# Mutating a nanobody against a Rotaria AB hydrolase-1 protein

The nanobody covered a surface made of helix, loop and strand on an AB hydrolase-1 domain-containing protein from Rotaria. All structures and binding effects were evaluated computationally, and none was measured.

Target sequence, possibly a single domain: MSSSPTSHFIIIPNRPIVQKSGKIINQGPLKLHYWEWKGHEPTILFCHGASFHGRCYDRIISEALHDFHVIALDLRGHGQSQIHPPPYHIRWHGEDVLQFIETLNLNKDNLIGIGHSVGGYALTCAAAIAPRRLFQALLLFDPVIYPPSMY

Starting nanobody: QVQLQESGGGLVQAGSSLRLACAATGSIYMFPLMGWYRQAPGKQRGMVAIINFFGYAYYADSVKGRFTISRDNAKNTVYLQMNSLKPEDTATYYCHADNMTGRRGLLLFEDYWGQGTQVTVSS

Structure prediction before any mutation:
Amino acid sequence: MSSSPTSHFIIIPNRPIVQKSGKIINQGPLKLHYWEWKGHEPTILFCHGASFHGRCYDRIISEALHDFHVIALDLRGHGQSQIHPPPYHIRWHGEDVLQFIETLNLNKDNLIGIGHSVGGYALTCAAAIAPRRLFQALLLFDPVIYPPSMY
Amino acid sequence: QVQLQESGGGLVQAGSSLRLACAATGSIYMFPLMGWYRQAPGKQRGMVAIINFFGYAYYADSVKGRFTISRDNAKNTVYLQMNSLKPEDTATYYCHADNMTGRRGLLLFEDYWGQGTQVTVSS
Repeated sequence: MSSSPTSHFIIIPNRPIVQKSGKIINQGPLKLHYWEWKGHEPTILFCHGASFHGRCYDRIISEALHDFHVIALDLRGHGQSQIHPPPYHIRWHGEDVLQFIETLNLNKDNLIGIGHSVGGYALTCAAAIAPRRLFQALLLFDPVIYPPSMY
Repeated sequence: QVQLQESGGGLVQAGSSLRLACAATGSIYMFPLMGWYRQAPGKQRGMVAIINFFGYAYYADSVKGRFTISRDNAKNTVYLQMNSLKPEDTATYYCHADNMTGRRGLLLFEDYWGQGTQVTVSS
């Protein structure tokens, strides 16, 4: 039915990176990990919060989304994505997601975002900063919502 | 549920300036994108300028250096400052907003357009 997902790594450019010294390099490469389920459009970009594991993704995807192309992104500092010393500014998650979408060229056709907790913030922030419409819809579970000044 | 109201159009001589404004009213929302498009008779509607929520702006080549887009998020208003106007800028100017709306965790993205304001630049 739903096939097993495949594991992928991608390097997105022009992202702030915190070195071991605590120094921020403003335009460094960031290595991100994502899982991919093959399927039909629309592509679903799934962004989870820090408290979830990949097994929660498997059940949701296999039961509710099994016909769709699904990409489940590990945000920076989470899962198998790059980890660095603090700080982790929350706006960086939204900027990462925008650059991730651009680098994978996910926004050609219908793209739907599904996000939990901080993942919901990342999707909403990406939509707010993009130079074009990124998503047809966002479906958010217990999202982190900050005042406009934090975007 | 969102209405966009343009203002500031008119008839001016070449070399003059105009400032367009577009105020949004209606349901609670956030506009990831707002912008200005224009359409001259017999032509397709084309992008003039767009601006994201954080104030980053993008311009058509034909207006770079002459036009400036800005927005006031507290008033849900977008502006187009048009300097050094040319007869080729004559068109109906349309406000556009990409509205993000929804409830209980479902957000939809929907385009809204104003009715347009005429800008005529005589030589």

Numbering ran sequentially along each chain, without an antibody scheme. The nanobody's CDR1 and CDR2 lay mainly against target Ala128 to Arg132, while CDR3 ran alongside Gln136 to Leu140. Each round placed two mutations in the nanobody and compared the result with the parent, the best design so far.

## Round 1: p.Leu106Gly and p.Leu108Arg

In CDR3, Leu106 rested on target Leu139, and Leu108 grazed Gln136 and Ala137. Predicted binding was far weaker, and the parent stayed. No reliable pose emerged. Glycine may have cost both hydrophobic contact and backbone rigidity, though arginine could also have contributed.

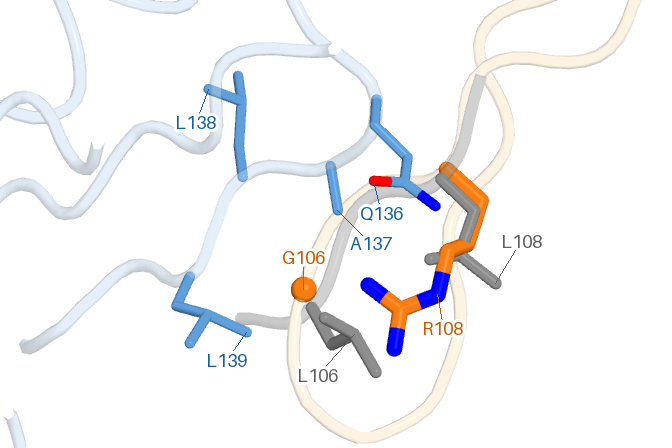
Mutations p.Leu106Gly and p.Leu108Arg near target Gln136 to Leu139, with old side chains gray, new ones orange and target residues blue. These views use one predicted model apiece and draw its polar contacts as dashes; some don't hold up in repeat predictions, and the text doesn't count them.

## Round 2: p.Gly105Met and p.Phe109Trp

Gly105 formed a backbone hydrogen bond with target Leu140. Phe109 formed another with Gln136 and nestled among Ala127, Arg133, Phe135, Ala137 and Leu138. The pair was predicted to destabilize the complex greatly and was dropped. The pose was uncertain, but tryptophan may have been too large for that pocket.

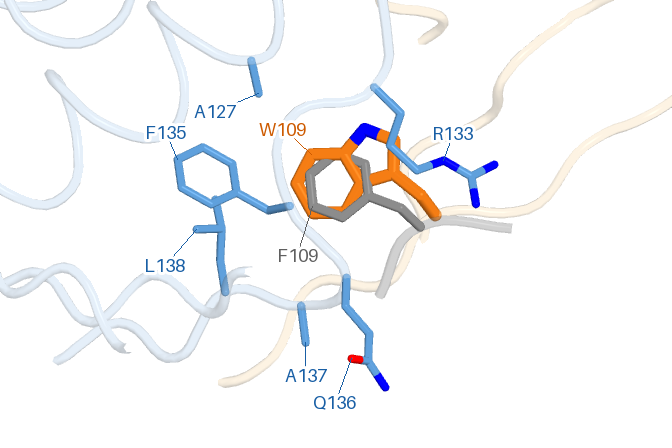
Mutation p.Phe109Trp among target Ala127, Arg133 and Phe135 to Leu138.

## Round 3: p.Tyr58His and p.Leu107Ala

CDR2's Tyr58 lay against target Pro131. Leu107 hydrogen-bonded to Leu138 through the backbone and contacted Leu138 and Leu140. Predicted affinity was lower, so neither mutation was kept. The variant could not be placed confidently, though both smaller side chains plausibly buried less nonpolar surface.

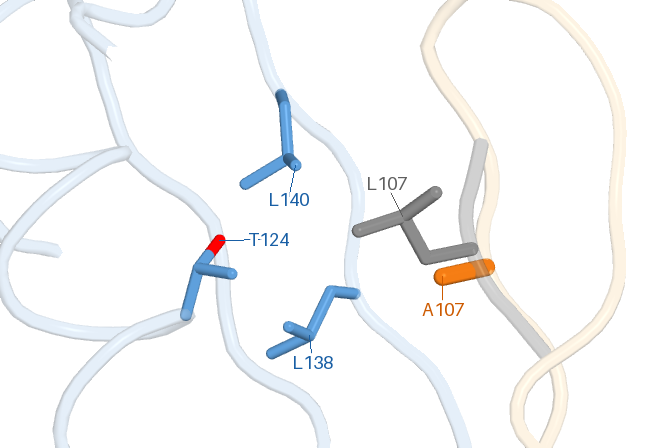
Mutation p.Leu107Ala beside target Thr124, Leu138 and Leu140.

## Round 4: p.Pro32Leu and p.Gly105Ala

CDR1's Pro32 only brushed target Ala127 and Ala128, while Gly105 bonded to the Leu140 backbone. Predicted binding was about the same, and the parent remained. Leu32 packed against both alanines and Ala105 kept the hydrogen bond, but nanobody Phe53 lost its packing on Ala128. Gain and loss may have cancelled.

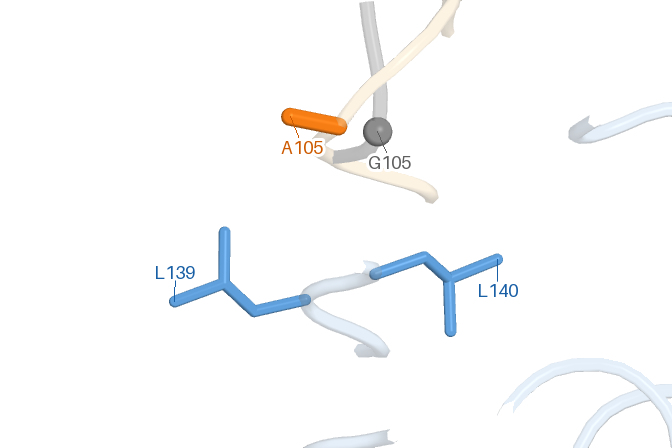
Mutation p.Gly105Ala next to target Leu139 and Leu140.

## Round 5: p.Gly105Tyr and p.Leu106Tyr

These neighbors met the target strand, Gly105 at the Leu140 backbone and Leu106 at Leu139. The tyrosines were predicted to destabilize the complex and were discarded. No dependable pose was found; two adjacent rings may have crowded the strand.

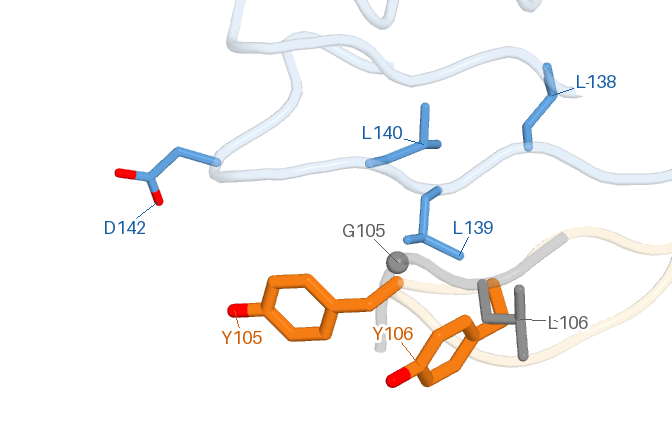
Mutations p.Gly105Tyr and p.Leu106Tyr near target Leu138 to Leu140 and Asp142.

## Round 6: p.Phe54Leu and p.Phe109Met

CDR2's Phe54 touched target Arg91, Ala128, Ile129 and Tyr151, and Phe109 filled the pocket between Ala127 and Leu138. Weaker predicted binding left the parent in place. The new contacts were unresolved, but flexible aliphatic chains may have substituted poorly for one or both flat rings.

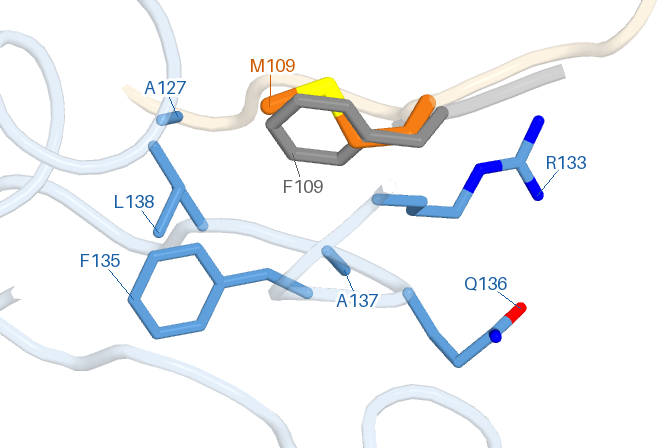
Mutation p.Phe109Met among target Ala127, Arg133 and Phe135 to Leu138.

## Round 7: p.Tyr56Arg and p.Asp98Leu

CDR2's Tyr56 had no consistent target contact, whereas CDR3's Asp98 formed a salt bridge with target Arg133. Predicted affinity was higher, and this variant became the parent. Leu98 packed against Arg133, and Arg56 made no lasting contact. Nanobody Asn52 lost its packing on Ile129, and Phe53 its packing and hydrogen bond with Ala128. Leucine may have suited arginine's nonpolar stem while nanobody Asp111 still paired with the charge, although neither mutation was tested alone.

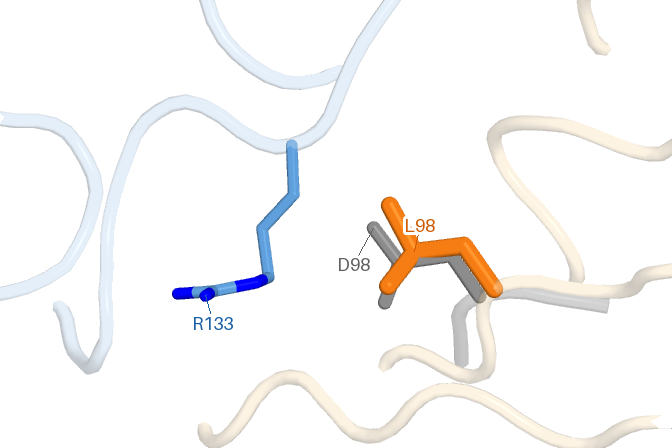
Mutation p.Asp98Leu beside target Arg133.

## Round 8: p.Phe109Tyr and p.Asp111Tyr

Phe109 occupied its pocket, and Asp111 supplied the remaining salt bridge to target Arg133. The mutations were predicted to destabilize the complex severely and were rejected. With no trustworthy pose, a buried hydroxyl and the lost charge pair were both possible causes.

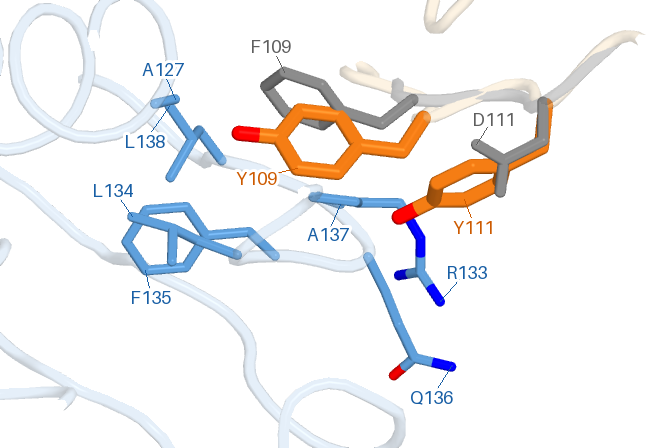
Mutations p.Phe109Tyr and p.Asp111Tyr, overlaid on the earlier design's pose, near target Ala127 and Arg133 to Leu138.

## Round 9: p.Phe54Tyr and p.Leu108Ile

Phe54 now lay on target Ile129 and Tyr151, and Leu108 skimmed Gln136 and Ala137. Predicted affinity hardly moved, so the parent stood. Tyr54 contacted Ala128 and Ile129, while Ile108 remained peripheral. These conservative changes apparently exchanged similar contacts.

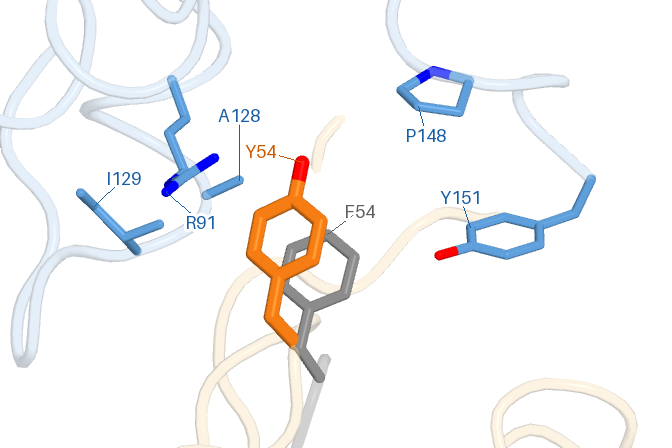
Mutation p.Phe54Tyr near target Arg91, Ala128, Ile129, Pro148 and Tyr151.

## Round 10: p.Leu33Ala and p.Asn52Ala

CDR1's Leu33 leaned on target Pro131 and Arg132, and CDR2's Asn52 lightly touched Ala128 and Ile129. The variant had weaker predicted binding and was set aside. Ala33 only grazed Ala130, and Ala52 only Ala128. Losing leucine's reach to the target loop was the likelier cost.

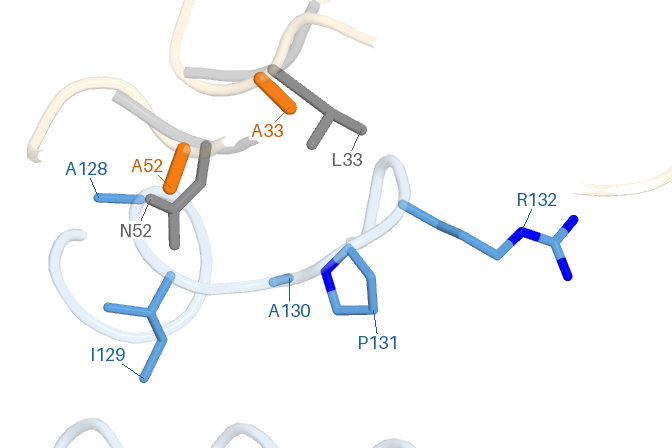
Mutations p.Leu33Ala and p.Asn52Ala along target Ala128 to Arg132.

## Round 11: p.Leu33Phe and p.Leu106Ile

Leu33 contacted target Pro131 and Arg132, and Leu106 contacted Leu139. Predicted affinity was much lower, and the parent was retained. No convincing pose resulted. Both replacements were hydrophobic, suggesting a problem of shape, either the ring's bulk or isoleucine's branching near the backbone.

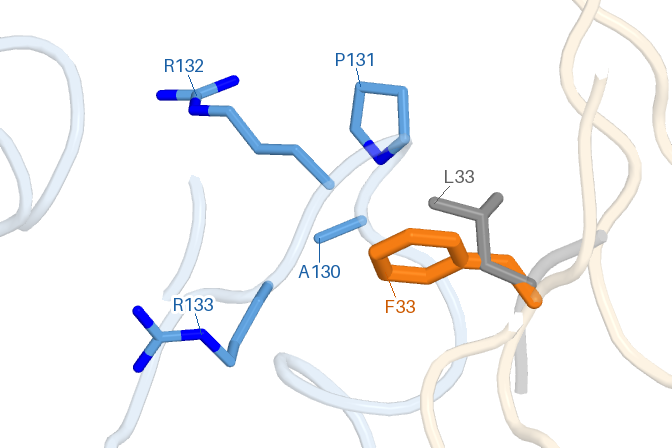
Mutation p.Leu33Phe beside target Ala130 to Arg133.

## Round 12: p.Ile50Met and p.Leu107Phe

CDR2's Ile50 sat on target Pro131, while Leu107 bonded to the Leu138 backbone and touched Leu138 and Leu140. The pair was predicted to leave stability essentially unchanged and was not adopted. Met50 still met Pro131, and Phe107 kept the hydrogen bond but packed only on Leu140. Nanobody Met30 and Phe53 regained contact with Ala128, and Asn52 with Ile129. Both mutated sites seemed to tolerate another sizable hydrophobic residue.

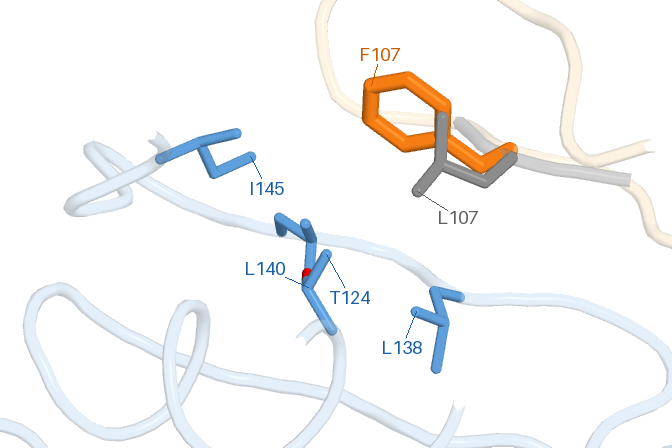
Mutation p.Leu107Phe near target Thr124, Leu138, Leu140 and Ile145.

## Round 13: p.Gly105Val and p.Leu106Tyr

Gly105 held its backbone bond to target Leu140, and Leu106 lay on Leu139. Binding was predicted to be weaker, so the parent stayed. Yet Val105 kept the bond and added packing on Leu140, and Tyr106 still met Leu139. The contacts did not explain the decline, though p.Leu106Tyr was shared with round 5.

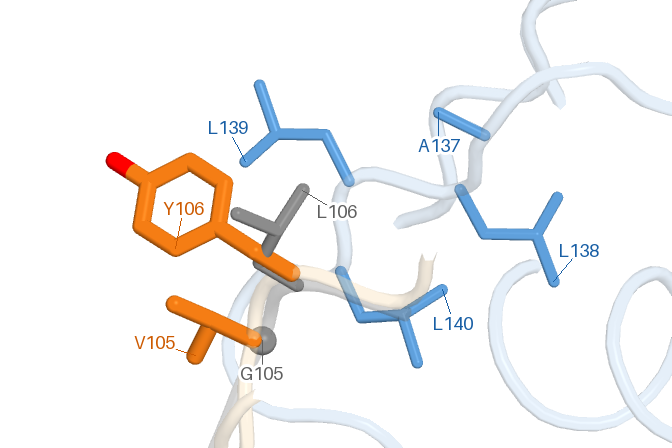
Mutations p.Gly105Val and p.Leu106Tyr along target Ala137 to Leu140.

## Round 14: p.Pro32Leu and p.Phe53Tyr

Pro32 made only glancing contact with target Ala127 and Ala128, and CDR2's Phe53 no longer had a stable partner. The pair was predicted to stabilize the complex and was carried forward. Leu32 packed on Ala128, Tyr53 found no consistent partner, and nanobody Phe54 gained contact with Pro148. Better coverage of the helical surface may have helped. However, p.Pro32Leu had brought no net gain in round 4, so its benefit may have depended on accompanying mutations.

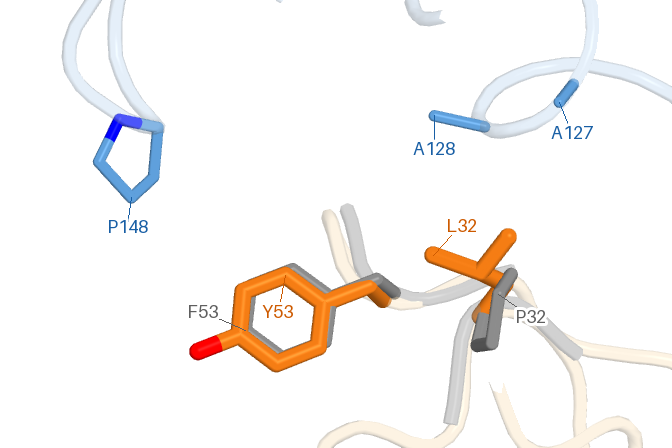
Mutations p.Pro32Leu and p.Phe53Tyr near target Ala127, Ala128 and Pro148.

## Round 15: p.Leu98Phe and p.Leu108Gly

Leu98 lay against target Arg133, while Leu108 scarcely reached Gln136 and Ala137. Predicted affinity fell sharply, and both mutations were discarded. The pose was unreliable. Phenylalanine may have crowded Arg133, or glycine may have loosened the strand-pairing stretch of CDR3.

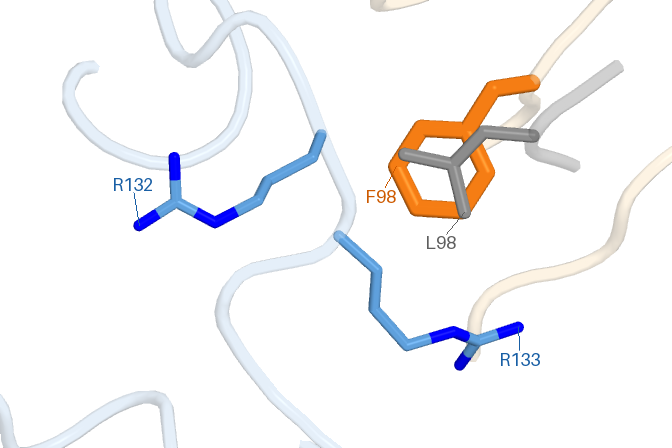
Mutation p.Leu98Phe beside target Arg132 and Arg133.

## Round 16: p.Gly105Ala and p.Leu107Ala

Gly105 and Leu107 made backbone bonds to target Leu140 and Leu138, respectively, and Leu107 packed against both. Predicted binding was weaker, leaving the parent unchanged. Both bonds survived, but Ala107 lost the packing and nanobody Phe109 lost its bond to Gln136, although Asn52 and Phe54 gained contacts with Ile129. Together with rounds 3 and 4, this pointed to p.Leu107Ala as the probable cause.

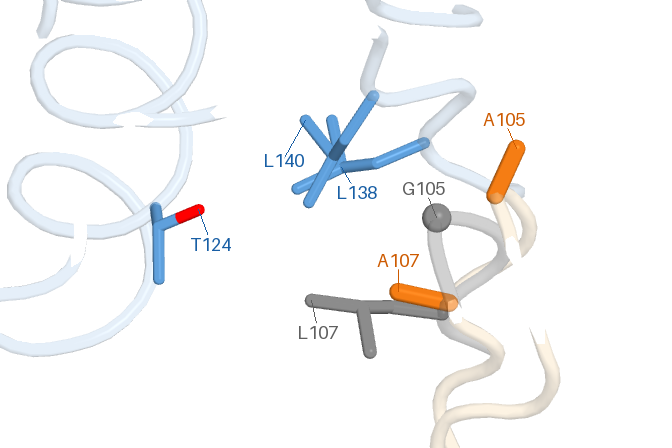
Mutations p.Gly105Ala and p.Leu107Ala near target Thr124, Leu138 and Leu140.

## The resulting design

The round 14 variant was best overall, carrying p.Pro32Leu, p.Phe53Tyr, p.Tyr56Arg and p.Asp98Leu. Its predicted binding was far stronger than the starting nanobody's, with moderate confidence in the modelled interface.

Final nanobody: QVQLQESGGGLVQAGSSLRLACAATGSIYMFLLMGWYRQAPGKQRGMVAIINYFGRAYYADSVKGRFTISRDNAKNTVYLQMNSLKPEDTATYYCHALNMTGRRGLLLFEDYWGQGTQVTVSS

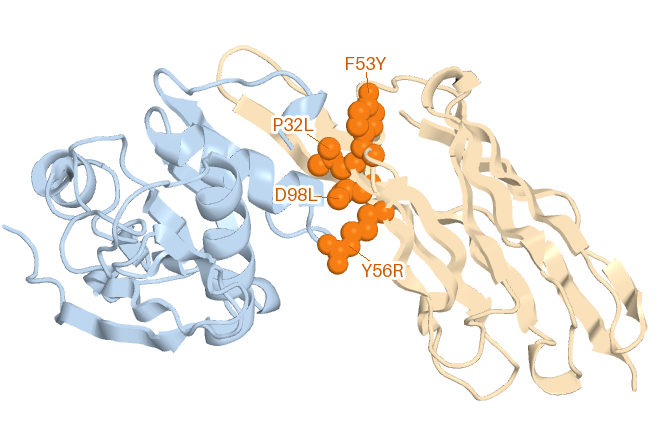
The whole final complex, with the target pale blue, the nanobody pale orange and side chains differing from the start as orange spheres.

## What the predictions favored

Because mutations came in pairs, single-position preferences remained inferences. The predictions favored a CDR3 paired with the target backbone, through nanobody positions 105, 107 and 109 to target Leu140, Leu138 and Gln136. That stretch did best with a small residue at 105, leucine at 106, a sizable hydrophobic residue at 107 and phenylalanine in the pocket at 109. Target Arg133 was best met by nonpolar Leu98 together with acidic Asp111.

Elsewhere, the predictions favored nanobody Leu32 on target Ala128, Leu33 on Pro131 and Arg132, isoleucine or methionine at 50 on Pro131, and an aromatic ring at 54, where phenylalanine finally met Pro148 and Tyr151. They argued against replacing Leu33, Leu106 or Phe109, enlarging 105 beyond alanine, shrinking 107 to alanine, putting glycine or arginine at 108, or placing rings at 98 or 111.